The binder in this run covered a patch of strands and loops on a CENP-V/GFA domain-containing protein from Coleophoma. The patch had a hydrophobic middle of leucine, valine, isoleucine and phenylalanine, bordered by charged and polar residues. The binder was a nanobody, and a script chose its edits. Every structure and effect reported here was computed, not measured.

Target sequence: MASVNGACNCGAVQISIPEADFPKESLLCHCLNCKASGSALASLNLVIPASSVKMEKGQPKKYLETEGASGKPLDRWFCGDCGSPCFSISSAMPEISFVKSGLFMKEFKKTGRTMPAPAKEGWWRNHEEWEKSVGRNVVE

Starting nanobody: QVQLQESGGGLVQAGGSLRLSCAASGSDLSFNPMGWYRQAPGKQREFVAISFVGVTIYAGSVKGRFTISRDNAKNTVYLQMNSLEPEDTAVYYCNVYRGGTHYWGQGTQVTVSA

In silico complex, binder last:
């Protein structure tokens, strides 16, 4: 089966996802915790079955977030060596992994593969006034 | 608030098929996870399938036999259940996750006889 490979910035954490489970669209989240954890304007998430995320190398560290926008506990997994956000799993929907698109950006640029475009931007109210939305549907 | 109404349950012989439907009332749910869970007697409620932004996710025990689909214009999610086995006997619940809250229907009984 063909797989899509991703890695953190330092390469210590590597994952693979079956091509059949790799999404055609992504989601942007502008919640303040996503901005803080990634030091970014938003997190660009790939919705993937949690059982389909195969750890090929290493083990990320977990931060249990209990004070998030949803009010539900969220496990944020990140590389303990380089800090790269890897994926998040909500206790409310443990079957879904919100995989951070950054894990695939270096590989996709090398191979000319396009990152899935966002179908939705959530928590848009937290954007900076100089930003412009890019998702098909924007939710404040 | 979101209200959910399941239909399509019943009694079927092993190897048979059923199609469940779940209509949601209220606001547009096109970008909310919608899916199915089930609870057999004496067991915990378990995940069956979710549809979310064009992605479908199945429990391993039903993959290849069950198909989730949705009609966003009708706020309706469907579960086509083929090759049913006695172990599929359960109350099937429709679910929507919205605003940090899971909304549940009342459930529909599916009974698969040997």
């Amino acid at each position: 089966m063909a797989s899509v490979n991703g890695a953190c910035n330092c390469g210590a954490v590597q994952i693979s996802i079956p091509e059949a489970d790799f999404p055609k669209e992504s989601l942007l989240c502008h919640c303040l915790n996503c901005k803080a954890s990634g030091s970014a304007l938003a997190s660009l998430n790939l919705v993937i079955p949690a059982s389909s995320v195969k750890m090929e190398k290493g083990q990320p560290k977990k931060y249990l977030e209990t004070e998030g926008a949803s009010g539900k506990p969220l496990d944020r997994w990140f590389c303990g060596d380089c800090g790269s956000p890897c994926f998040s799993i909500s206790s409310a929907m443990p079957e879904i992994s919100f995989v951070k698109s950054g894990l695939f950006m270096k590989e996709f640029k090398k191979t000319g593969r396009t990152m899935p475009a966002p179908a939705k931007e959530g928590w848009w109210r937290n954007h900076e006034e100089w930003e412009k939305s890019v998702g098909r549907n924007v939710v404040e | 608030q979101v209200q959910l109404q399941e239909s399509g349950g019943g009694l079927v012989q092993a190897g048979g098929s059923l199609r469940l439907s779940c209509a949601a009332s209220g606001s547009d749910l096109s970008f909310n996870p919608m899916g199915w869970y089930r609870q057999a007697p004496g067991k915990q409620r378990e995940f069956v399938a979710i549809s979310f932004v064009g992605v479908t996710i199945y429990a391993g025990s039903v993959k290849g036999r069950f198909t989730i689909s949705r009609d966003n214009a009708k706020n309706t999610v469907y579960l086509q259940m083929n090759s049913l086995e006695p172990e599929d006997t359960a109350v099937y619940y429709c679910n929507v996750y919205r605003g940090g809250t899971h909304y549940w229907g009342q459930g529909t009984q599916v009974t698969v006889s040997a």

Residues are numbered sequentially along each chain, not by an antibody scheme, and belong to the binder unless marked as the target's. Positions 31 to 33 lie in CDR1, 50 to 57 in CDR2, and 97 to 102 in CDR3. The starting design served as the current lead until another surpassed it.

## Trial 1: F31S/I50M

F31 lay against target K120 and N137, while I50 grazed target I96. Editing both was predicted to be neutral, and neither edit was kept. S31 still touched target K120 and hydrogen-bonded to N137, and M50 reached target M93 and I96. These gains may have offset the loss of the ring.

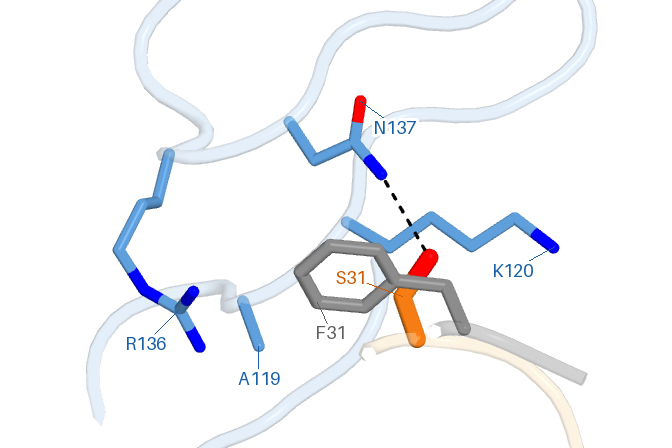
F31S beside target K120 and N137, with the old side chain gray, the new one orange and target residues blue. Here and below, any dashes link polar atoms that lie close in one sampled model; a bond that most other predictions lack is treated as absent in the text.

## Trial 2: P33W/V55F/Y97I/H102L

P33 touched target M93, V55 touched target V47, and Y97 covered target A92 and M93. H102 hydrogen-bonded to the backbone of target A92. Predicted affinity fell, so the set was dropped. W33 and F55 reached more of the target, but the binder shifted, F52 left target F98, and L102 made no steady contact. The added bulk probably disturbed the existing fit.

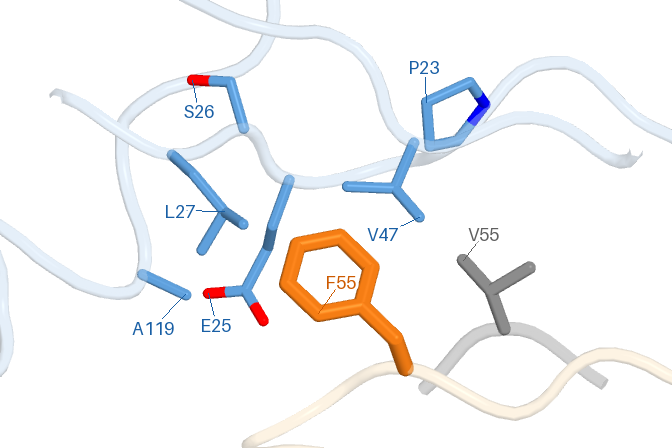
V55F near target E25, S26, L27 and V47.

## Trial 3: F31M/F52Y

F31 rested on target K120 and N137, and F52 sat in the hydrophobic middle, on target L27, V47 and F98. The pair was predicted to be beneficial and became the current lead. Both new residues kept those contacts and added hydrogen bonds to target K120, a backbone bond from M31 and a bond from Y52. Either could explain the gain.

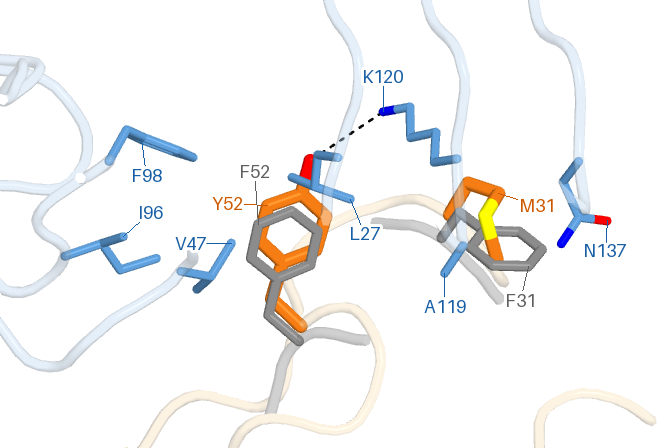
F52Y and F31M among target L27, V47, F98, K120 and N137.

## Trial 4: M31F/V55S/I57Y

M31 held target K120 and N137, V55 met target V47, and I57 lay on target P49 and I96. The predicted effect was strongly negative, and the edits were discarded. No reliable complex emerged, leaving no contacts to show which edit was responsible.

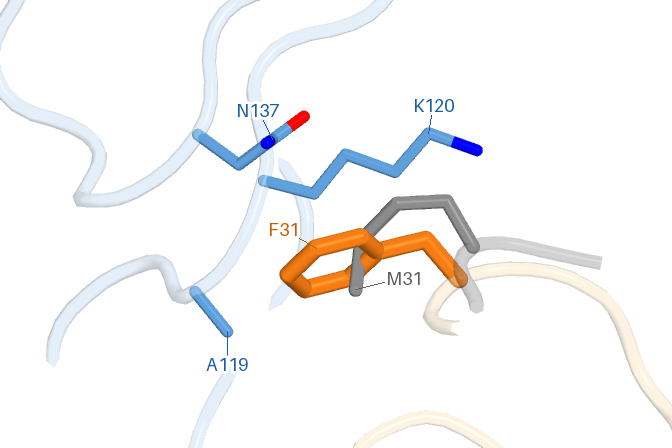
M31F by target A119, K120 and N137.

## Trial 5: Y52S/V53Y/Y97F/G100H

Y52 covered the hydrophobic middle and bonded to target K120, and V53 touched target L27. Y97 lay on target A92 and M93, and G100 made a backbone hydrogen bond to target K72. This combination was predicted to be severely damaging and was dropped. The binder could not be placed with confidence. Removing the central ring at 52 was one plausible cause.

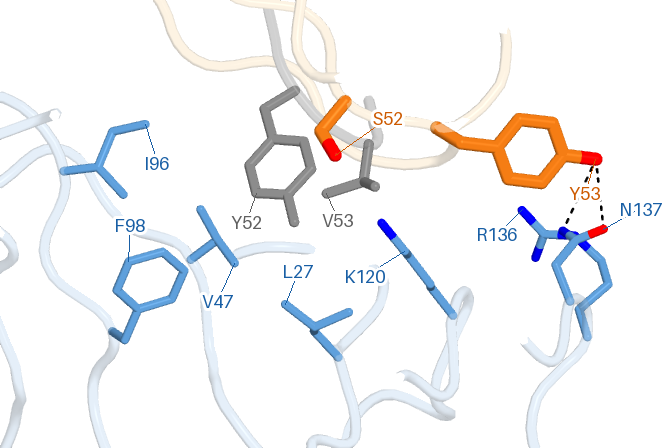
V53Y and Y52S near target L27, V47, F98 and K120.

## Trial 6: M31D/I50F/G100Y

M31 engaged target K120 and N137, I50 brushed target M93 and I96, and G100 bonded to target K72. Predicted affinity fell sharply, leaving the current lead unchanged. D31 bonded to target N137, F50 touched target M93, and Y100 reached target A69, S70 and W123. However, the hydrogen bonds to target K120 and K72 disappeared, as did V55's contact with target V47. The new contacts apparently could not compensate.

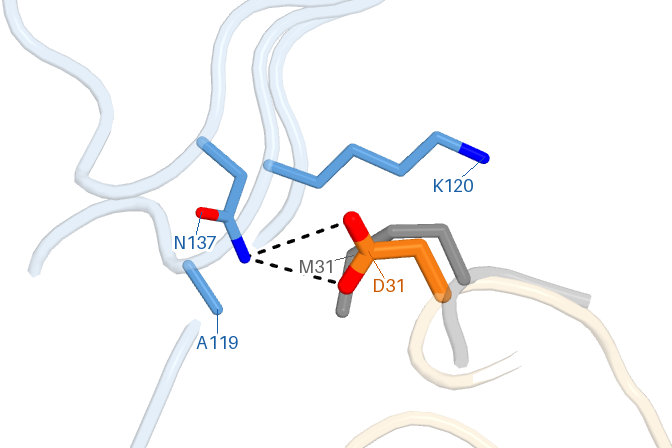
M31D beside target A119, K120 and N137.

## Trial 7: I50L/I57P/Y97A

I50 skimmed target M93 and I96, I57 met target P49 and I96, and Y97 covered target A92 and M93. The edits were predicted to be highly deleterious and were set aside. L50 and P57 retained the same neighbors, whereas A97 had no steady contact. Losing the tyrosine's broad surface was a likely cost, although proline may also have strained CDR2.

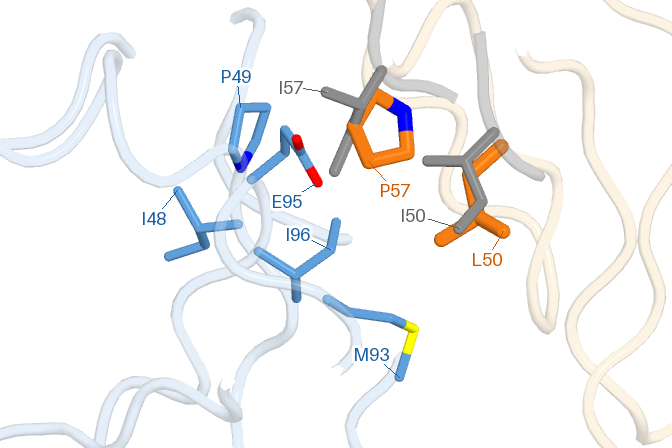
I57P and I50L near target P49, M93 and I96.

## Trial 8: Y52F/V53L

Y52 packed into the hydrophobic middle and bonded to target K120, while V53 touched target L27. The pair was predicted to be tolerated but was not adopted. F52 kept the packing without the bond, and L53 only grazed its neighbors. This suggested that the ring at 52 mattered more than its hydroxyl.

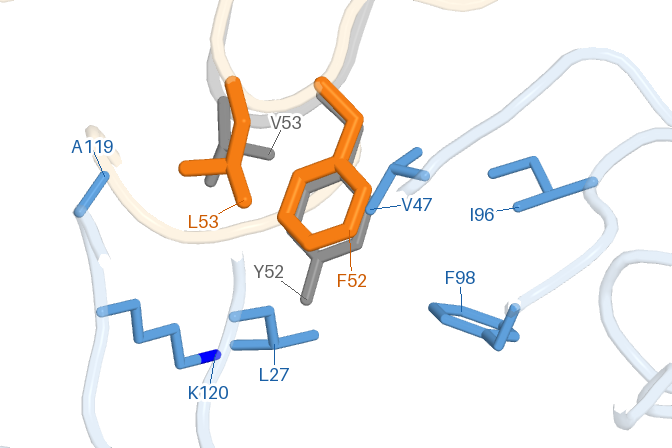
Y52F and V53L among target L27, V47, F98 and K120.

## Trial 9: V55D/Y97Q/H102Y

V55 lay against target V47, Y97 against target A92 and M93, and H102 bonded to the target's A92 backbone. A large fall in affinity was predicted, and nothing was kept. No dependable binding arrangement appeared. A charge beside a valine and the loss of the ring at 97 were both possible causes.

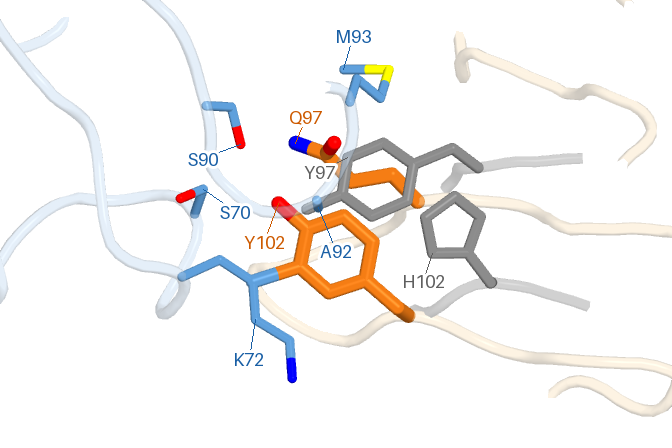
Y97Q and H102Y near target A92 and M93.

## Trial 10: N32D/V53I

N32 had no steady partner, and V53 touched target L27. Predicted affinity rose, making this the current lead. I53 now rested on target V47, while D32 still lacked a steady contact. The longer side chain may have fitted the hydrophobic patch better, or the acid may have been attracted to nearby target K120.

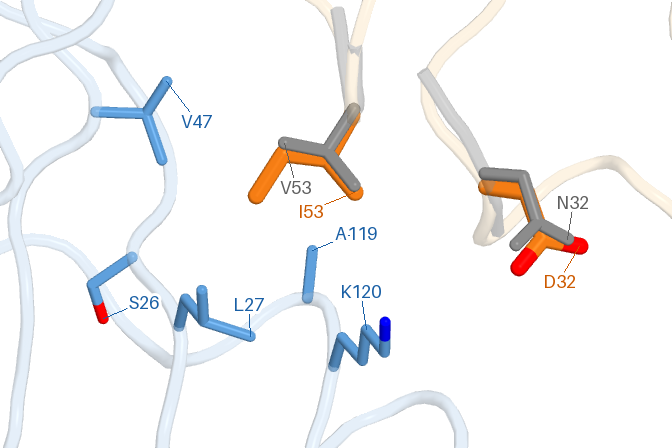
V53I and N32D near target L27, V47 and K120.

## Trial 11: M31Y/V55I/I57Y/G100E

M31 touched target K120, N137 and V139, and V55 met target V47. I57 lay on target P49 and I96, and G100 brushed target S70 and K72. The set was predicted to be very damaging and was rejected. As in trial 4, the complex was too uncertain to interpret. Both included I57Y, hinting that a large ring fitted poorly there.

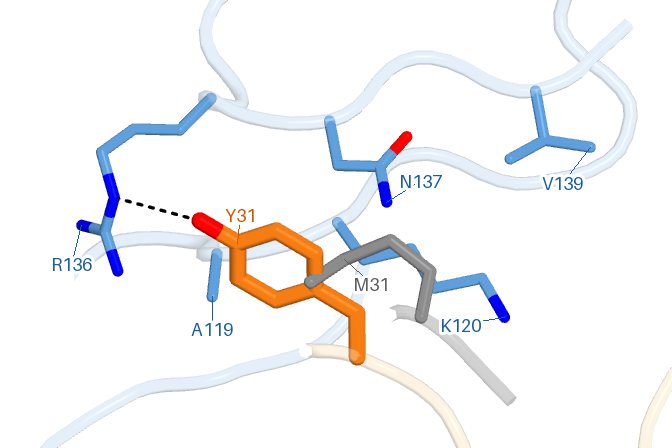
M31Y by target K120, N137 and V139.

## Trial 12: M31F/G54S/V55S/G100S

M31 engaged target K120, N137 and V139, G54 had no steady contact, V55 touched target V47, and G100 grazed target S70 and K72. The predicted effect was positive, and all four edits entered the current lead.

F31 lay on target A119, R136 and N137 and kept the backbone bond to K120. S54 hydrogen-bonded to the backbone of target K24 and E25, S55 to that of target V47, and S100 touched target S70. Serine can bond to exposed backbone while adding little bulk, which probably suited this edge. M31F and V55S had also appeared in trial 4, deepening the suspicion of I57Y.

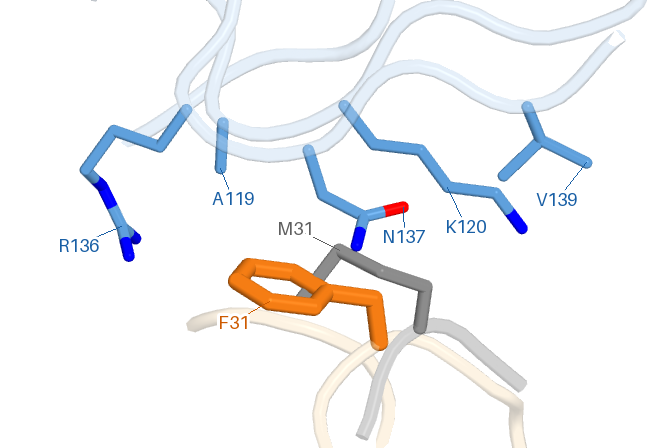
M31F beside target A119, K120, R136 and N137.

## Trial 13: T56L/G99R

T56 only brushed target P49, and G99 had no steady partner. Predicted affinity was essentially unchanged, so the current lead stood. L56 and R99 engaged the target no more than their predecessors, suggesting that both positions were peripheral.

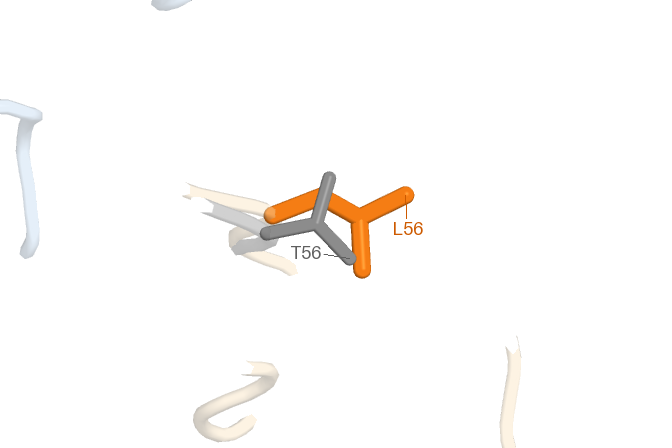
T56L, with no target residue close enough to be drawn.

## Trial 14: F31Y/I53F

F31 touched target A119, R136 and N137 and bonded to K120, while I53 met target E25, L27 and A119. The pair was predicted to be strongly deleterious and was discarded. Y31 retained only target N137, and F53 lay on target L27, A119 and K120. Y52 lost its bond to target K120, and S54 its packing on target E25. The larger side chains may have crowded this corner.

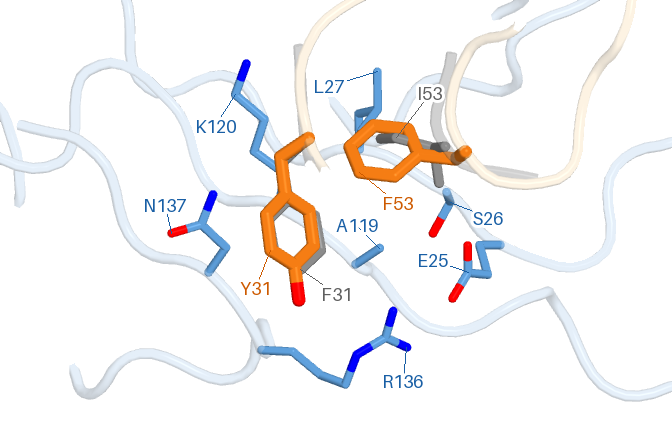
F31Y and I53F near target L27, A119, K120 and N137.

## Trial 15: Y52F/I53L/R98F

Y52 covered the hydrophobic middle and bonded to target K120, I53 touched target E25, L27 and A119, and R98 had no steady contact. The edits were predicted to be advantageous and formed the new current lead.

F52 kept the packing, L53 made only light contacts, and the binder's F98 made no steady ones. Elsewhere, D32 formed a salt bridge with target K120, and S100 a backbone bond to target K72. Removing the tyrosine hydroxyl may have freed the target lysine for D32, which had been absent in trial 8, though no edit was tested alone.

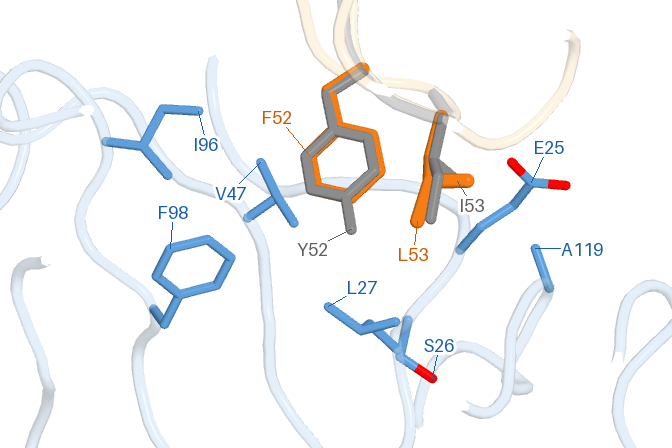
Y52F and I53L among target E25, L27, V47, F98 and A119.

## Trial 16: Y97M/H102Y

Y97 lay on target A92 and M93, and H102 bonded to the target's A92 backbone. The predicted effect was negative, and both edits were dropped. Y102 preserved the bond, but M97 merely grazed target A92, and S100 lost its hold on target S70 and K72. The ring at 97 may have helped position CDR3.

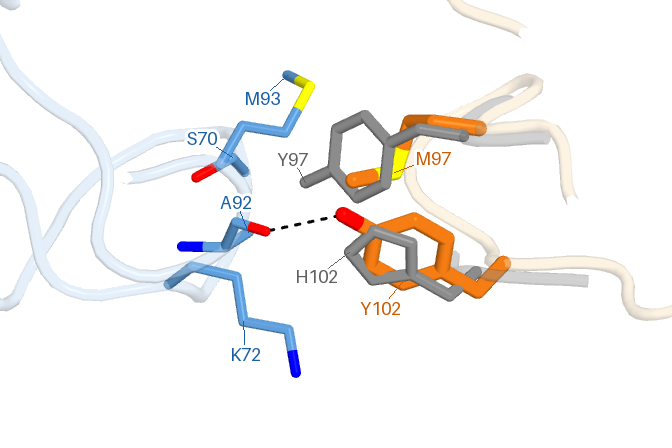
Y97M and H102Y near target S70, K72, A92 and M93.

## Trial 17: D32L/T56A

D32 formed the salt bridge with target K120, and T56 skimmed target P49. Predicted affinity fell, so the current lead remained. A56 still skimmed target P49, but L32 only brushed target K120. F31 also left target R136, and S100 lost its bond to target K72. Because position 56 had seemed peripheral, the missing charge pair was the likelier cause.

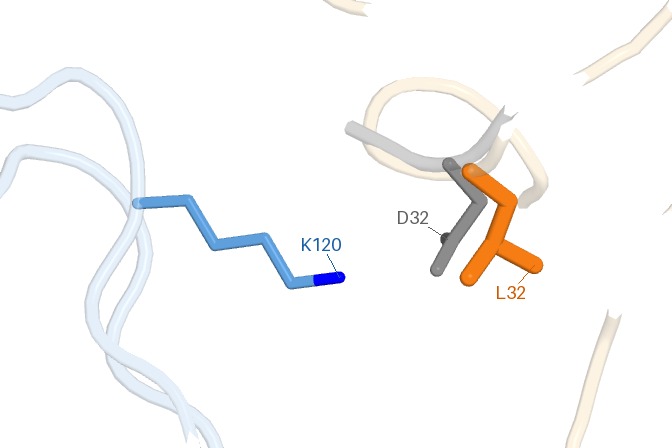
D32L beside target K120.

## What the target wants

The best design came from trial 15. Its interface was modelled confidently, and its predicted affinity was far above that of the start, from which it differed by N32D/V53L/G54S/V55S/R98F/G100S.

Final nanobody: QVQLQESGGGLVQAGGSLRLSCAASGSDLSFDPMGWYRQAPGKQREFVAISFLSSTIYAGSVKGRFTISRDNAKNTVYLQMNSLEPEDTAVYYCNVYFGSTHYWGQGTQVTVSA

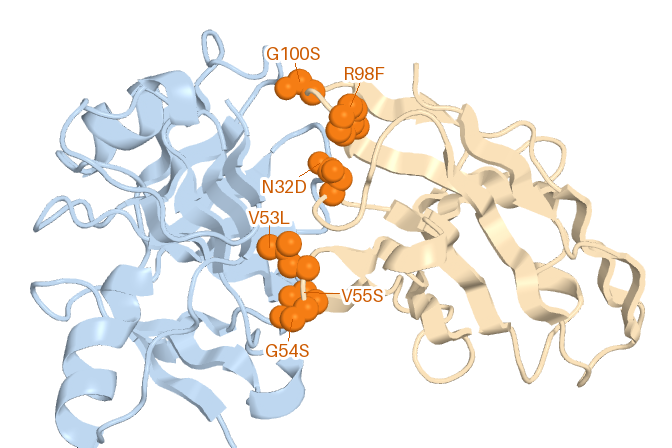
The whole final complex, with the target pale blue, the binder pale orange and side chains that differ from the start as orange spheres.

The predictions favored a hydrophobic core: an aromatic ring at 52 over target L27, V47 and F98, isoleucine at 57 on target P49 and I96, and tyrosine at 97 on target A92 and M93. P33, I50 and framework F47 supported it. Around the rim, they favored phenylalanine or methionine at 31, aspartate at 32 facing target K120, serines at 54 and 55 bonding to target backbone, a small residue at 100, and histidine at 102 bonding to target A92.

Designs fared worse whenever they replaced Y97, I57 or H102, put serine at 52, or placed rings at 53 or 100. Those edits always came with others, so the predictions argue for avoiding them without proving any one harmful.